# Side-chain requirements for a minibinder against a Knr4/Smi1-like protein

A phenylalanine ends the target chain, a Knr4/Smi1-like domain-containing protein from Bacteroidota, and places its aromatic ring in a site built mostly from loops. The site combines hydrophobic side chains with acidic residues and accessible backbone groups.

Target sequence: MEIKHLKELQENPKMYGYPGIINKPLTESEISRLEQLYNDGKQFPLALKELLFLAGDLCYVLEYGTHDSQRELQDYVRQILMEENKEITDPYLVIDIYGGSQFLFVYLNQGDDPIVYIARYFDKTNWIKALSYTISEYISVSIERTKQGRNPF

Starting sequence of the 65-residue minibinder: LEFLKSSNLSKEEQVHIALAIYEMILKQHGKSTEFGMEEVASKIEAAKSAEEIIAILKEEYEDLR

Predicted complex (target, then binder):
């Protein structure tokens, strides 16, 4: 798979400051399975496919690697939303989860390098907000933060 | 792991970050992210300094190798 958006992630596979942690990829077959489960068999945005191909099982700047699998993460978030009587009605995929109160996600129908959204699922109103980053920008900013010795999350 | 020493981190934040790193260590070694979690979480929560937390994480990494 040729990398267009996430070249910095491809070039920096080891966690700065703790190189025993190395990004772990998903196979193209595993990504296709996720497309079947969460996007009705339609392809994910290109930047999201690249993220999963490079680091979909573990990415050192994202907390989704703390789950055993992407499927476990995606279903966990969907269960939380059900319990909170909340719903995201367009196709989406979680790309980060933090602190037991929020997660980051992208919509699957907004182009190749979609804007990242944050969901604060305990908020009563306005619980979804767009961030000012696409997937590629968010990942690059996070990598650069870790190069500076800052908290990777 | 030096970022755990930051004066801007609360104890709660240190514990959260350390547990996320432990789960990544587990995953790196092919273990379930729940393996040994109760014992390790207790050690990390009881730690009195960032240096103790770092030592716990390094020991867990070596024990899994």
């Amino acid at each position: 798979m040729e990398i267009k958006h996430l070249k910095e992630l491809q070039e920096n596979p080891k966690m700065y400051g703790y190189p025993g942690i190395i990004n772990k990829p998903l196979t193209e077959s595993e990504i296709s399975r996720l497309e079947q489960l969460y996007n009705d068999g339609k392809q994910f945005p290109l930047a999201l496919k690249e993220l999963l191909f490079l680091a979909g099982d573990l990415c050192y700047v994202l907390e989704y690697g703390t789950h055993d699998s992407q499927r476990e993460l995606q279903d966990y978030v969907r269960q939380i939303l059900m319990e909170e009587n909340k719903e995201i009605t367009d196709p989406y995929l979680v790309i980060d989860i933090y602190g037991g109160s929020q997660f980051l996600f992208v919509y699957l129908n907004q182009g190749d390098d979609p804007i990242v959204y944050i969901a604060r699922y305990f908020d009563k109103t306005n619980w979804i907000k767009a961030l000012s980053y696409t997937i590629s920008e968010y990942i690059s900013v996070s990598i650069e933060r870790t190069k500076q010795g800052r908290n990777p999350f | 792991l030096e970022f755990l020493k930051s004066s801007n981190l609360s104890k709660e934040e240190q514990v959260h970050i350390a547990l996320a790193i432990y789960e990544m260590i587990l995953k790196q070694h092919g273990k379930s992210t729940e393996f040994g979690m109760e014992e390790v979480a207790s050690k990390i929560e009881a730690a009195k300094s960032a240096e103790e937390i770092i030592a716990i994480l390094k020991e867990e990494y070596e024990d899994l190798r």

Every statement about binding here rests on a predicted interface, with structures and outcomes alike computed rather than measured.

In the starting model, the binder's N-terminal loop lay against target G17, Y18 and the C-terminal tail. Its first helix supplied most of the interface, meeting the target's hydrophobic I21, L58 and F153 and its polar D57, E63 and T66. The following loop reached target D68, and the third helix met target G20. Each variant was compared with its parent sequence, the best design at that point.

## The N-terminal loop and the first helix

The combination of L1F, K27N and L57I was predicted to weaken binding. In the parent sequence, binder K27 on the first helix formed a salt bridge with target D57 and hydrogen bonds to the backbone of target D57, G65 and H67. Binder L1 rested on target Y18, which L57 of the third helix only grazed. Asparagine is shorter than lysine and uncharged, so it probably could not sustain that network, but the variant had no reliable placement and its replacements could not be separated.

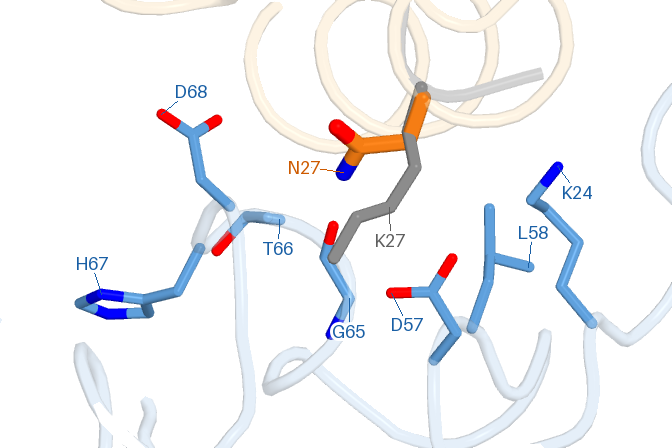
K27N is shown on the earlier design's pose near target D57, G65 and H67, with the old side chain gray, the new one orange and target residues blue. Throughout, dashed lines are the polar contacts of just the one model drawn; some don't hold up in repeat predictions, and the text doesn't count them.

For L1R, E23V and I25V together, the predicted effect was negative. Binder L1 and I25 had both lain against target Y18, and binder E23 against target T66, whereas the new contacts remained uncertain. Poorer hydrophobic coverage of the tyrosine is one possible cause. Another is the addition of two valines to the first helix, since β-branched residues tend to be less comfortable there.

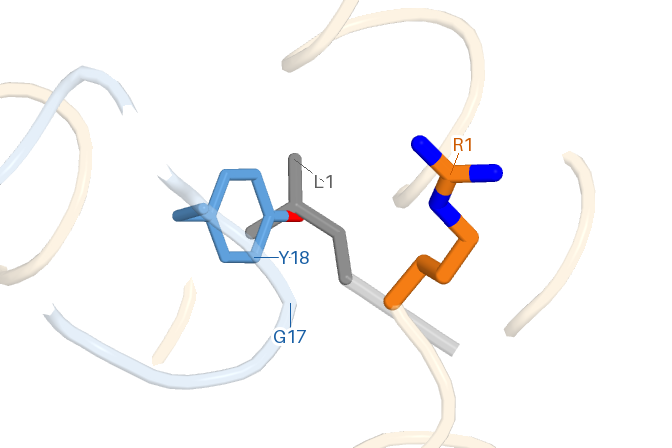
L1R is shown beside target G17 and Y18.

A variant carrying F3Y, E23D and K27I was predicted to diminish binding. Binder F3 had nestled among target M15, R150, N151 and P152, where an added hydroxyl might be difficult to accommodate. Aspartate shortened the side chain facing target T66, and isoleucine removed the amine that engaged target D57. Without a dependable model of the complex, all three remained possible causes.

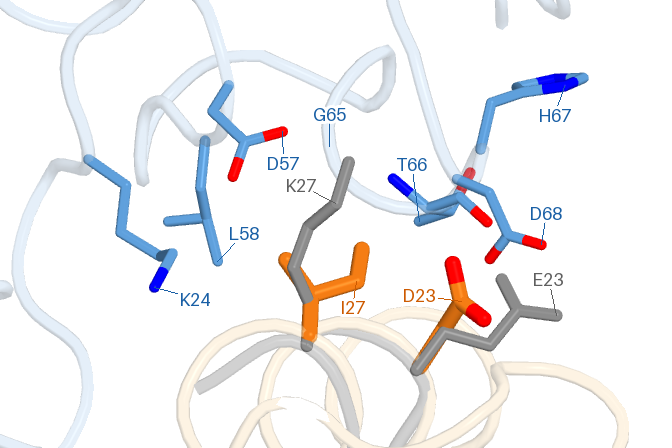
K27I and E23D are laid onto the earlier design's pose, with target D57, T66 and H67.

The single replacement A20Y was predicted to be deleterious. Binder A20, in the first helix, had sat directly against target F153, and the tyrosine variant could not be positioned with confidence. A large, rigid ring probably did not fit where a methyl group had been.

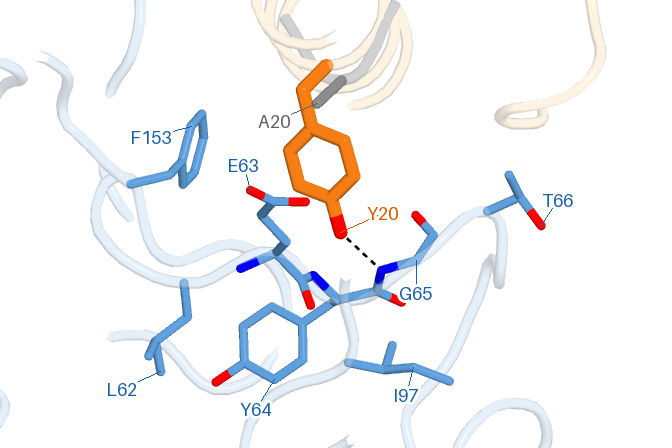
A20Y is shown among target E63, T66 and F153.

## The rim around target Y18 and the hydrophobic centre

Y61D, in the third helix, was predicted to strengthen binding. Binder Y61 had leaned on target G20, whereas the aspartate contacted target Y18 and formed a hydrogen bond with it. Binder K58 also came to rest on Y18. A carboxylate is a good acceptor for a tyrosine hydroxyl, and fuller engagement of this residue may have explained the gain. Y61D was carried into the parent sequence.

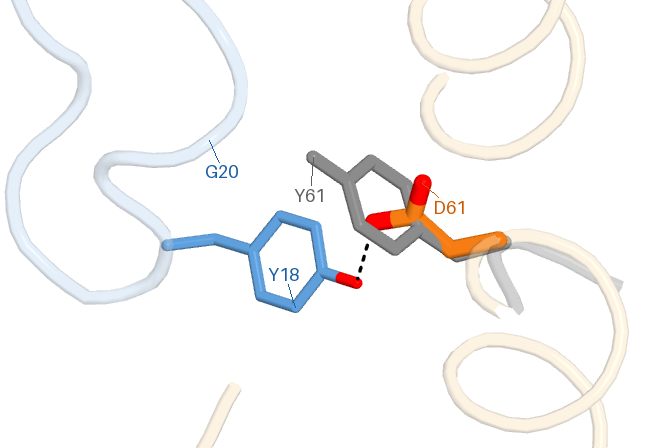
Y61D is shown with target Y18 and G20.

On its own, L1F was predicted to weaken binding. Like leucine, phenylalanine lay against target Y18 and kept the backbone-to-backbone hydrogen bond with target G17, but binder K58 lost its contact with Y18. The bulkier ring may have altered how the binder gathered around that tyrosine.

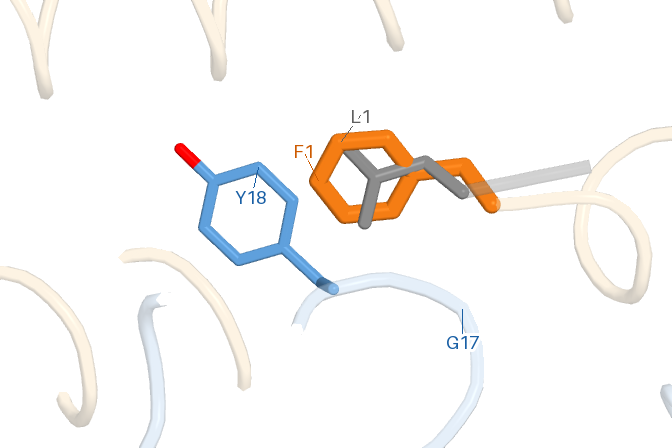
L1F appears next to target G17 and Y18.

Together, L1M, A20Y and S32F were predicted to diminish binding sharply. The parent residues had touched target Y18, F153 and, marginally, D68, respectively, and no trustworthy arrangement emerged for the variant. Crowding by binder Y20 was a reasonable suspect given its earlier result alone, although the two loop replacements could have added to the loss.

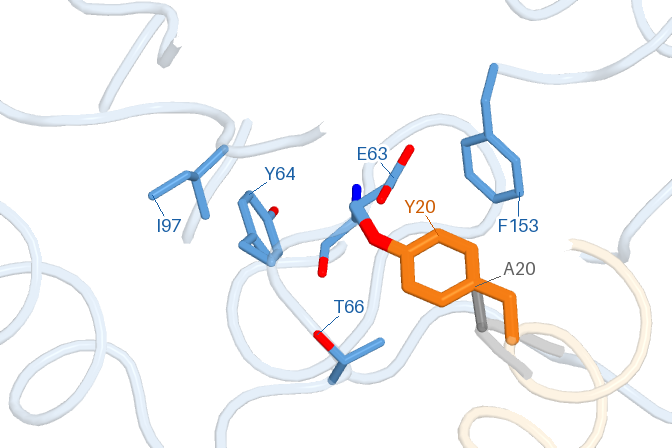
A20Y is drawn with target E63, Y64, T66 and F153.

The predicted effect of F3I, L57M and D61W was strongly negative. Isoleucine removed the aromatic ring that had met target M15 and the C-terminal tail, while tryptophan replaced the carboxylate bonded to target Y18. Binder L57 had made little contact. The changes at positions 3 and 61 therefore seemed the likelier causes, but the complex was too uncertain to confirm this.

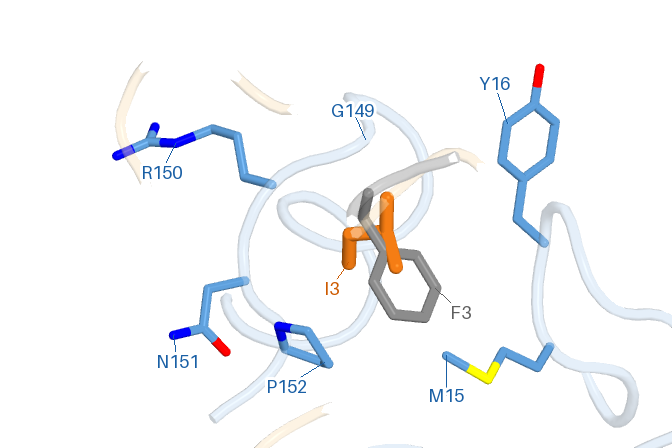
F3I is shown with target M15, R150, N151 and P152.

M24I, I25K and S32F, introduced together, were predicted to be highly deleterious. Binder M24 had occupied the centre of the interface against target I21, L58, Y60 and F153, while binder I25 covered target Y18 and I21. No convincing bound structure was obtained. A shorter, branched residue at 24 and a charge at 25 plausibly disrupted this hydrophobic patch, though a contribution from the peripheral S32F could not be excluded.

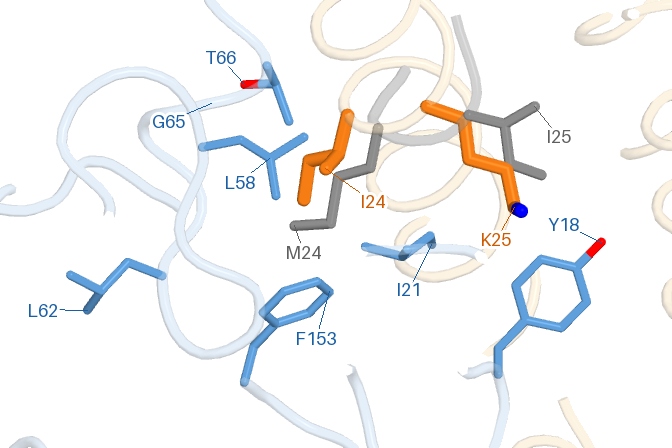
M24I and I25K are laid onto the earlier design's pose near target Y18, I21, L58 and F153.

L1M alone was predicted to be neutral, and the parent sequence was retained. Methionine preserved both the backbone hydrogen bond to target G17 and the contact with target Y18. A flexible hydrophobic chain thus appeared to stand in for leucine better than phenylalanine had. The result also suggested that L1M was not the main liability when combined with A20Y and S32F.

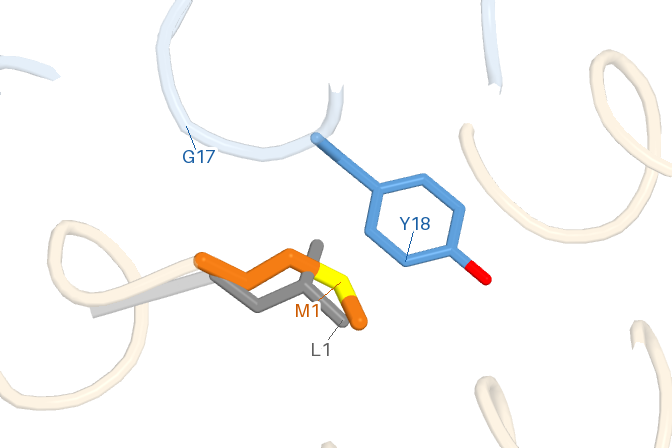
L1M is shown alongside target G17 and Y18.

## The contact face of the first helix

Q28A was predicted to diminish binding. Binder Q28 had lain against target I21 and I22 and hydrogen-bonded to the I22 backbone, whereas alanine made no persistent contact. Neighbouring binder K27 gained a backbone hydrogen bond to target K24 but lost its packing against K24 and D68. Glutamine's reach and terminal amide apparently helped to secure this end of the helix.

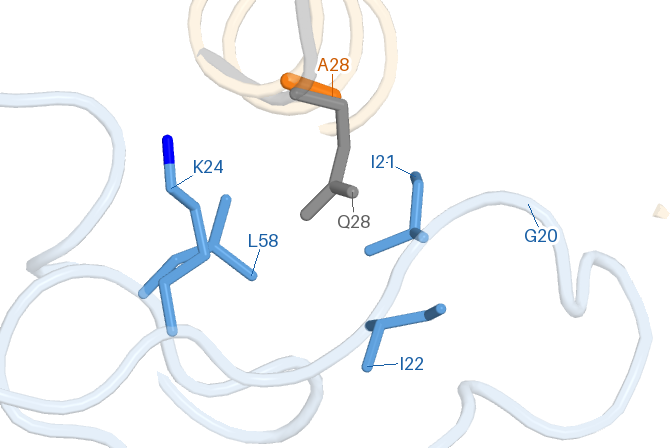
Q28A is shown with target I21, I22 and K24.

The binder replacement I21F had a negative predicted effect. In this parent sequence the isoleucine touched target M15, and phenylalanine reached target I21 as well. However, the hydrogen bond between binder L1 and target G17 disappeared, as did the contact between binder I17 and target F153. The larger ring seemed to gain local contact by displacing other parts of the interface.

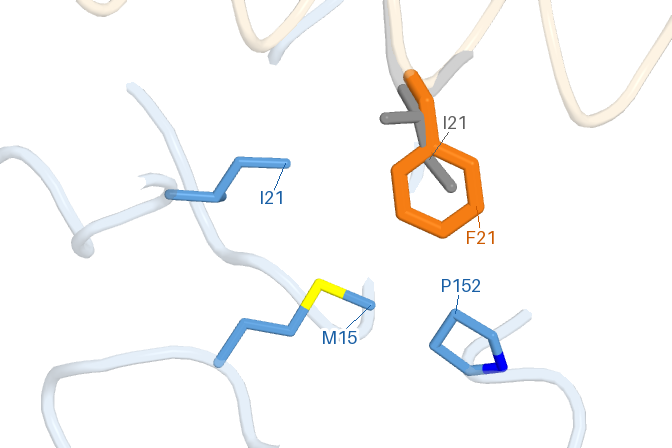
Binder I21F is drawn beside target M15, I21 and P152.

By itself, K27I was predicted to weaken binding severely. The lysine had run alongside target K24, L58 and D68, paired with target D57, and hydrogen-bonded to the backbone of target D57, G65 and H67. With isoleucine, the binder had no well-defined position. Backbone carbonyls and a carboxylate make a natural site for an ammonium group, and this isolated replacement supported a role for binder K27 as an anchor.

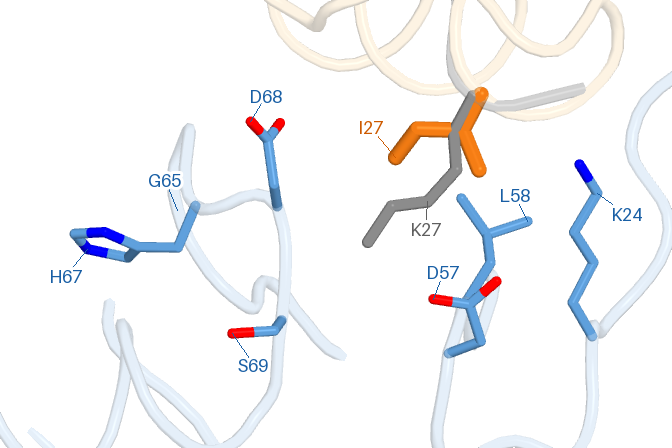
K27I is shown among target D57, G65, H67 and D68.

## The acidic edge around target T66

A20Q, T33R and D61V were jointly predicted to boost binding. Binder Q20 kept alanine's contact with target F153, reached target T66 and hydrogen-bonded to target E63, suggesting that a flexible polar chain could fit where tyrosine had not. In the loop, binder T33 had hydrogen-bonded to target T66 and D68, whereas R33 formed salt bridges with target D68 and E72.

Binder V61 gave up the hydrogen bond to target Y18 and scarcely reached that residue. Elsewhere, binder F3 and I21 gained contacts with target G17 and F153, respectively, while binder M24, K27 and K58 lost packing against target Y60, D68 and Y18. No single replacement could be credited, and all three entered the parent sequence.

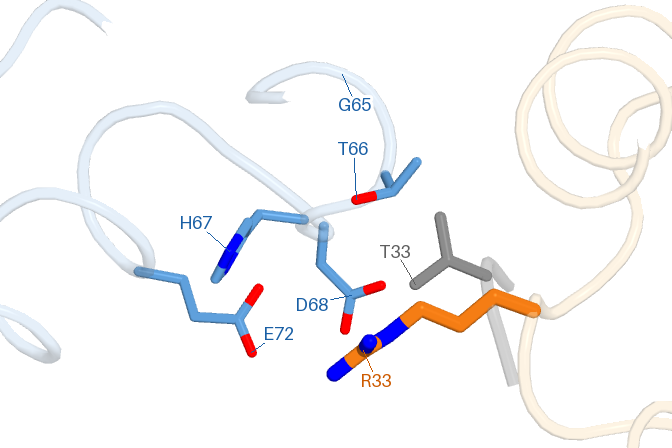
T33R is shown with target T66, D68 and E72.

The reversion R33T was predicted to be strongly deleterious. It removed the charge that had paired with target D68 and E72, and left the binding geometry unresolved. Arginine thus mattered in this background, probably by complementing the acidic surface. Earlier parent sequences had accommodated threonine, however, so the need for arginine appeared to depend on binder Q20, V61 or both.

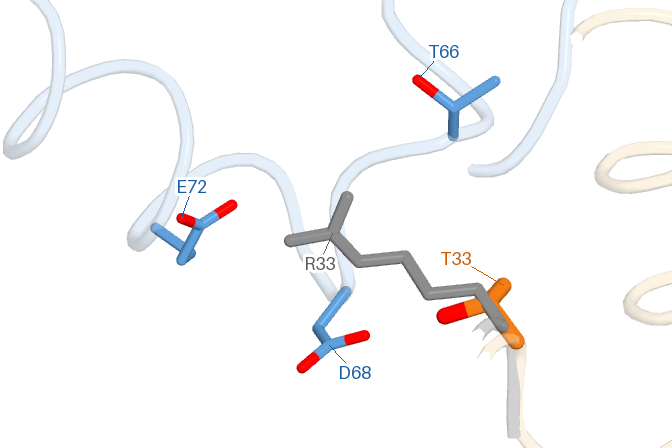
R33T appears beside target T66, D68 and E72.

A variant combining F3N, H16K and M24R was predicted to diminish binding greatly. Binder F3 had contacted target M15, G17 and the C-terminal tail, binder H16 had hydrogen-bonded to target E63, and binder M24 had met target I21, L58, T66 and F153. Burying arginine in that largely nonpolar centre was probably costly, as was losing the aromatic ring. No reliable structure resulted, and the effect of H16K remained unknown.

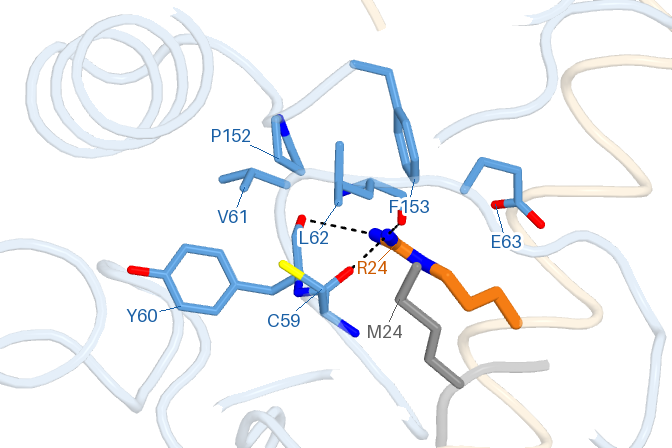
M24R is shown among target Y60, L62, E63 and F153.

For E23R, in the first helix, the predicted effect was positive, and the replacement was kept. Arginine lay against target T66 just as glutamate had, while binder Q20 gained a hydrogen bond to T66 and binder K27 gained packing against target D57. No salt bridge to the arginine was seen. Reversing the charge may have relieved repulsion from the acidic target surface, an inference compatible with the earlier variants, in which E23V and E23D were never tested alone.

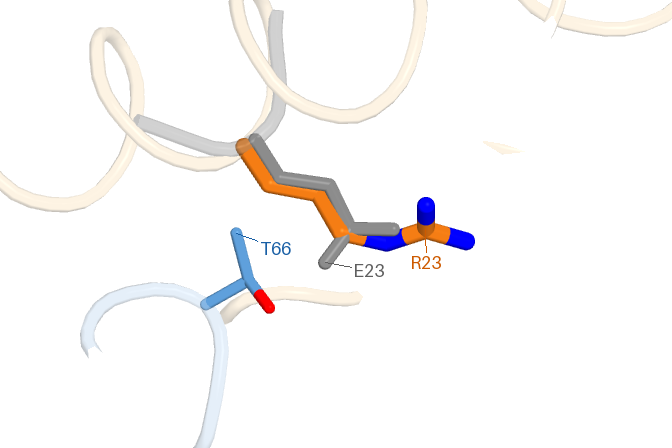
E23R is shown next to target T66.

## The interface as a whole

The best design differed from the start by A20Q, E23R, T33R and Y61V. Its interface was modelled with confidence, and its predicted binding was far stronger than that of the starting sequence.

Final sequence: LEFLKSSNLSKEEQVHIALQIYRMILKQHGKSREFGMEEVASKIEAAKSAEEIIAILKEEVEDLR

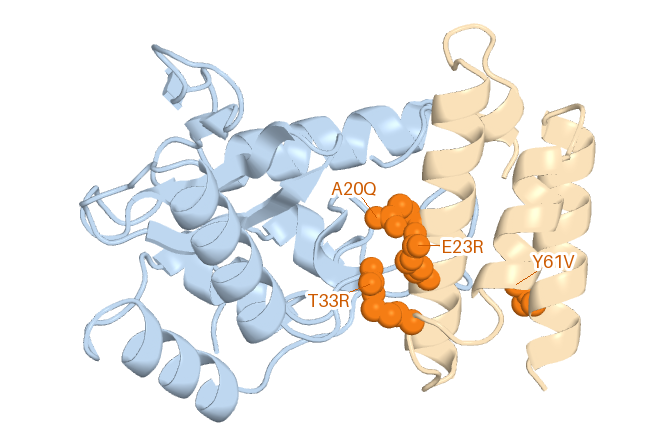
The whole final complex is shown with the target pale blue, the binder pale orange and the side chains that differ from the start as orange spheres.

The predictions favored a hydrophobic centre bordered by long polar and basic side chains. On the binder's first helix, I17, I21, M24 and I25 covered the nonpolar surface of target Y18, I21, L58 and F153. The N-terminal loop extended that surface with leucine or methionine at position 1 and phenylalanine at 3. Support for positions 3, 24 and 25 came only from contacts and combined replacements, and position 17 was never varied.

The clearest polar preferences were lysine at 27, for target D57 and the nearby backbone, and glutamine at 28, for the backbone of target I22. Arginine was favored at 23 and 33. In the final model, binder R33 hydrogen-bonded to the backbone of target T66 in place of its earlier salt bridges, so its charge and reach may have mattered more than a fixed partner. Binder H16 and Q20 supplied hydrogen bonds to target E63. At position 61, aspartate was preferred to tyrosine, and valine was accommodated alongside Q20 and R33.

The predictions argued against aromatic rings at binder positions 1, 20 and 21, against trimming Q28 to alanine, and against removing the long cationic side chains at 27 and 33. More tentatively, they also disfavored charged residues at 24 and 25, where the target presented its hydrophobic centre.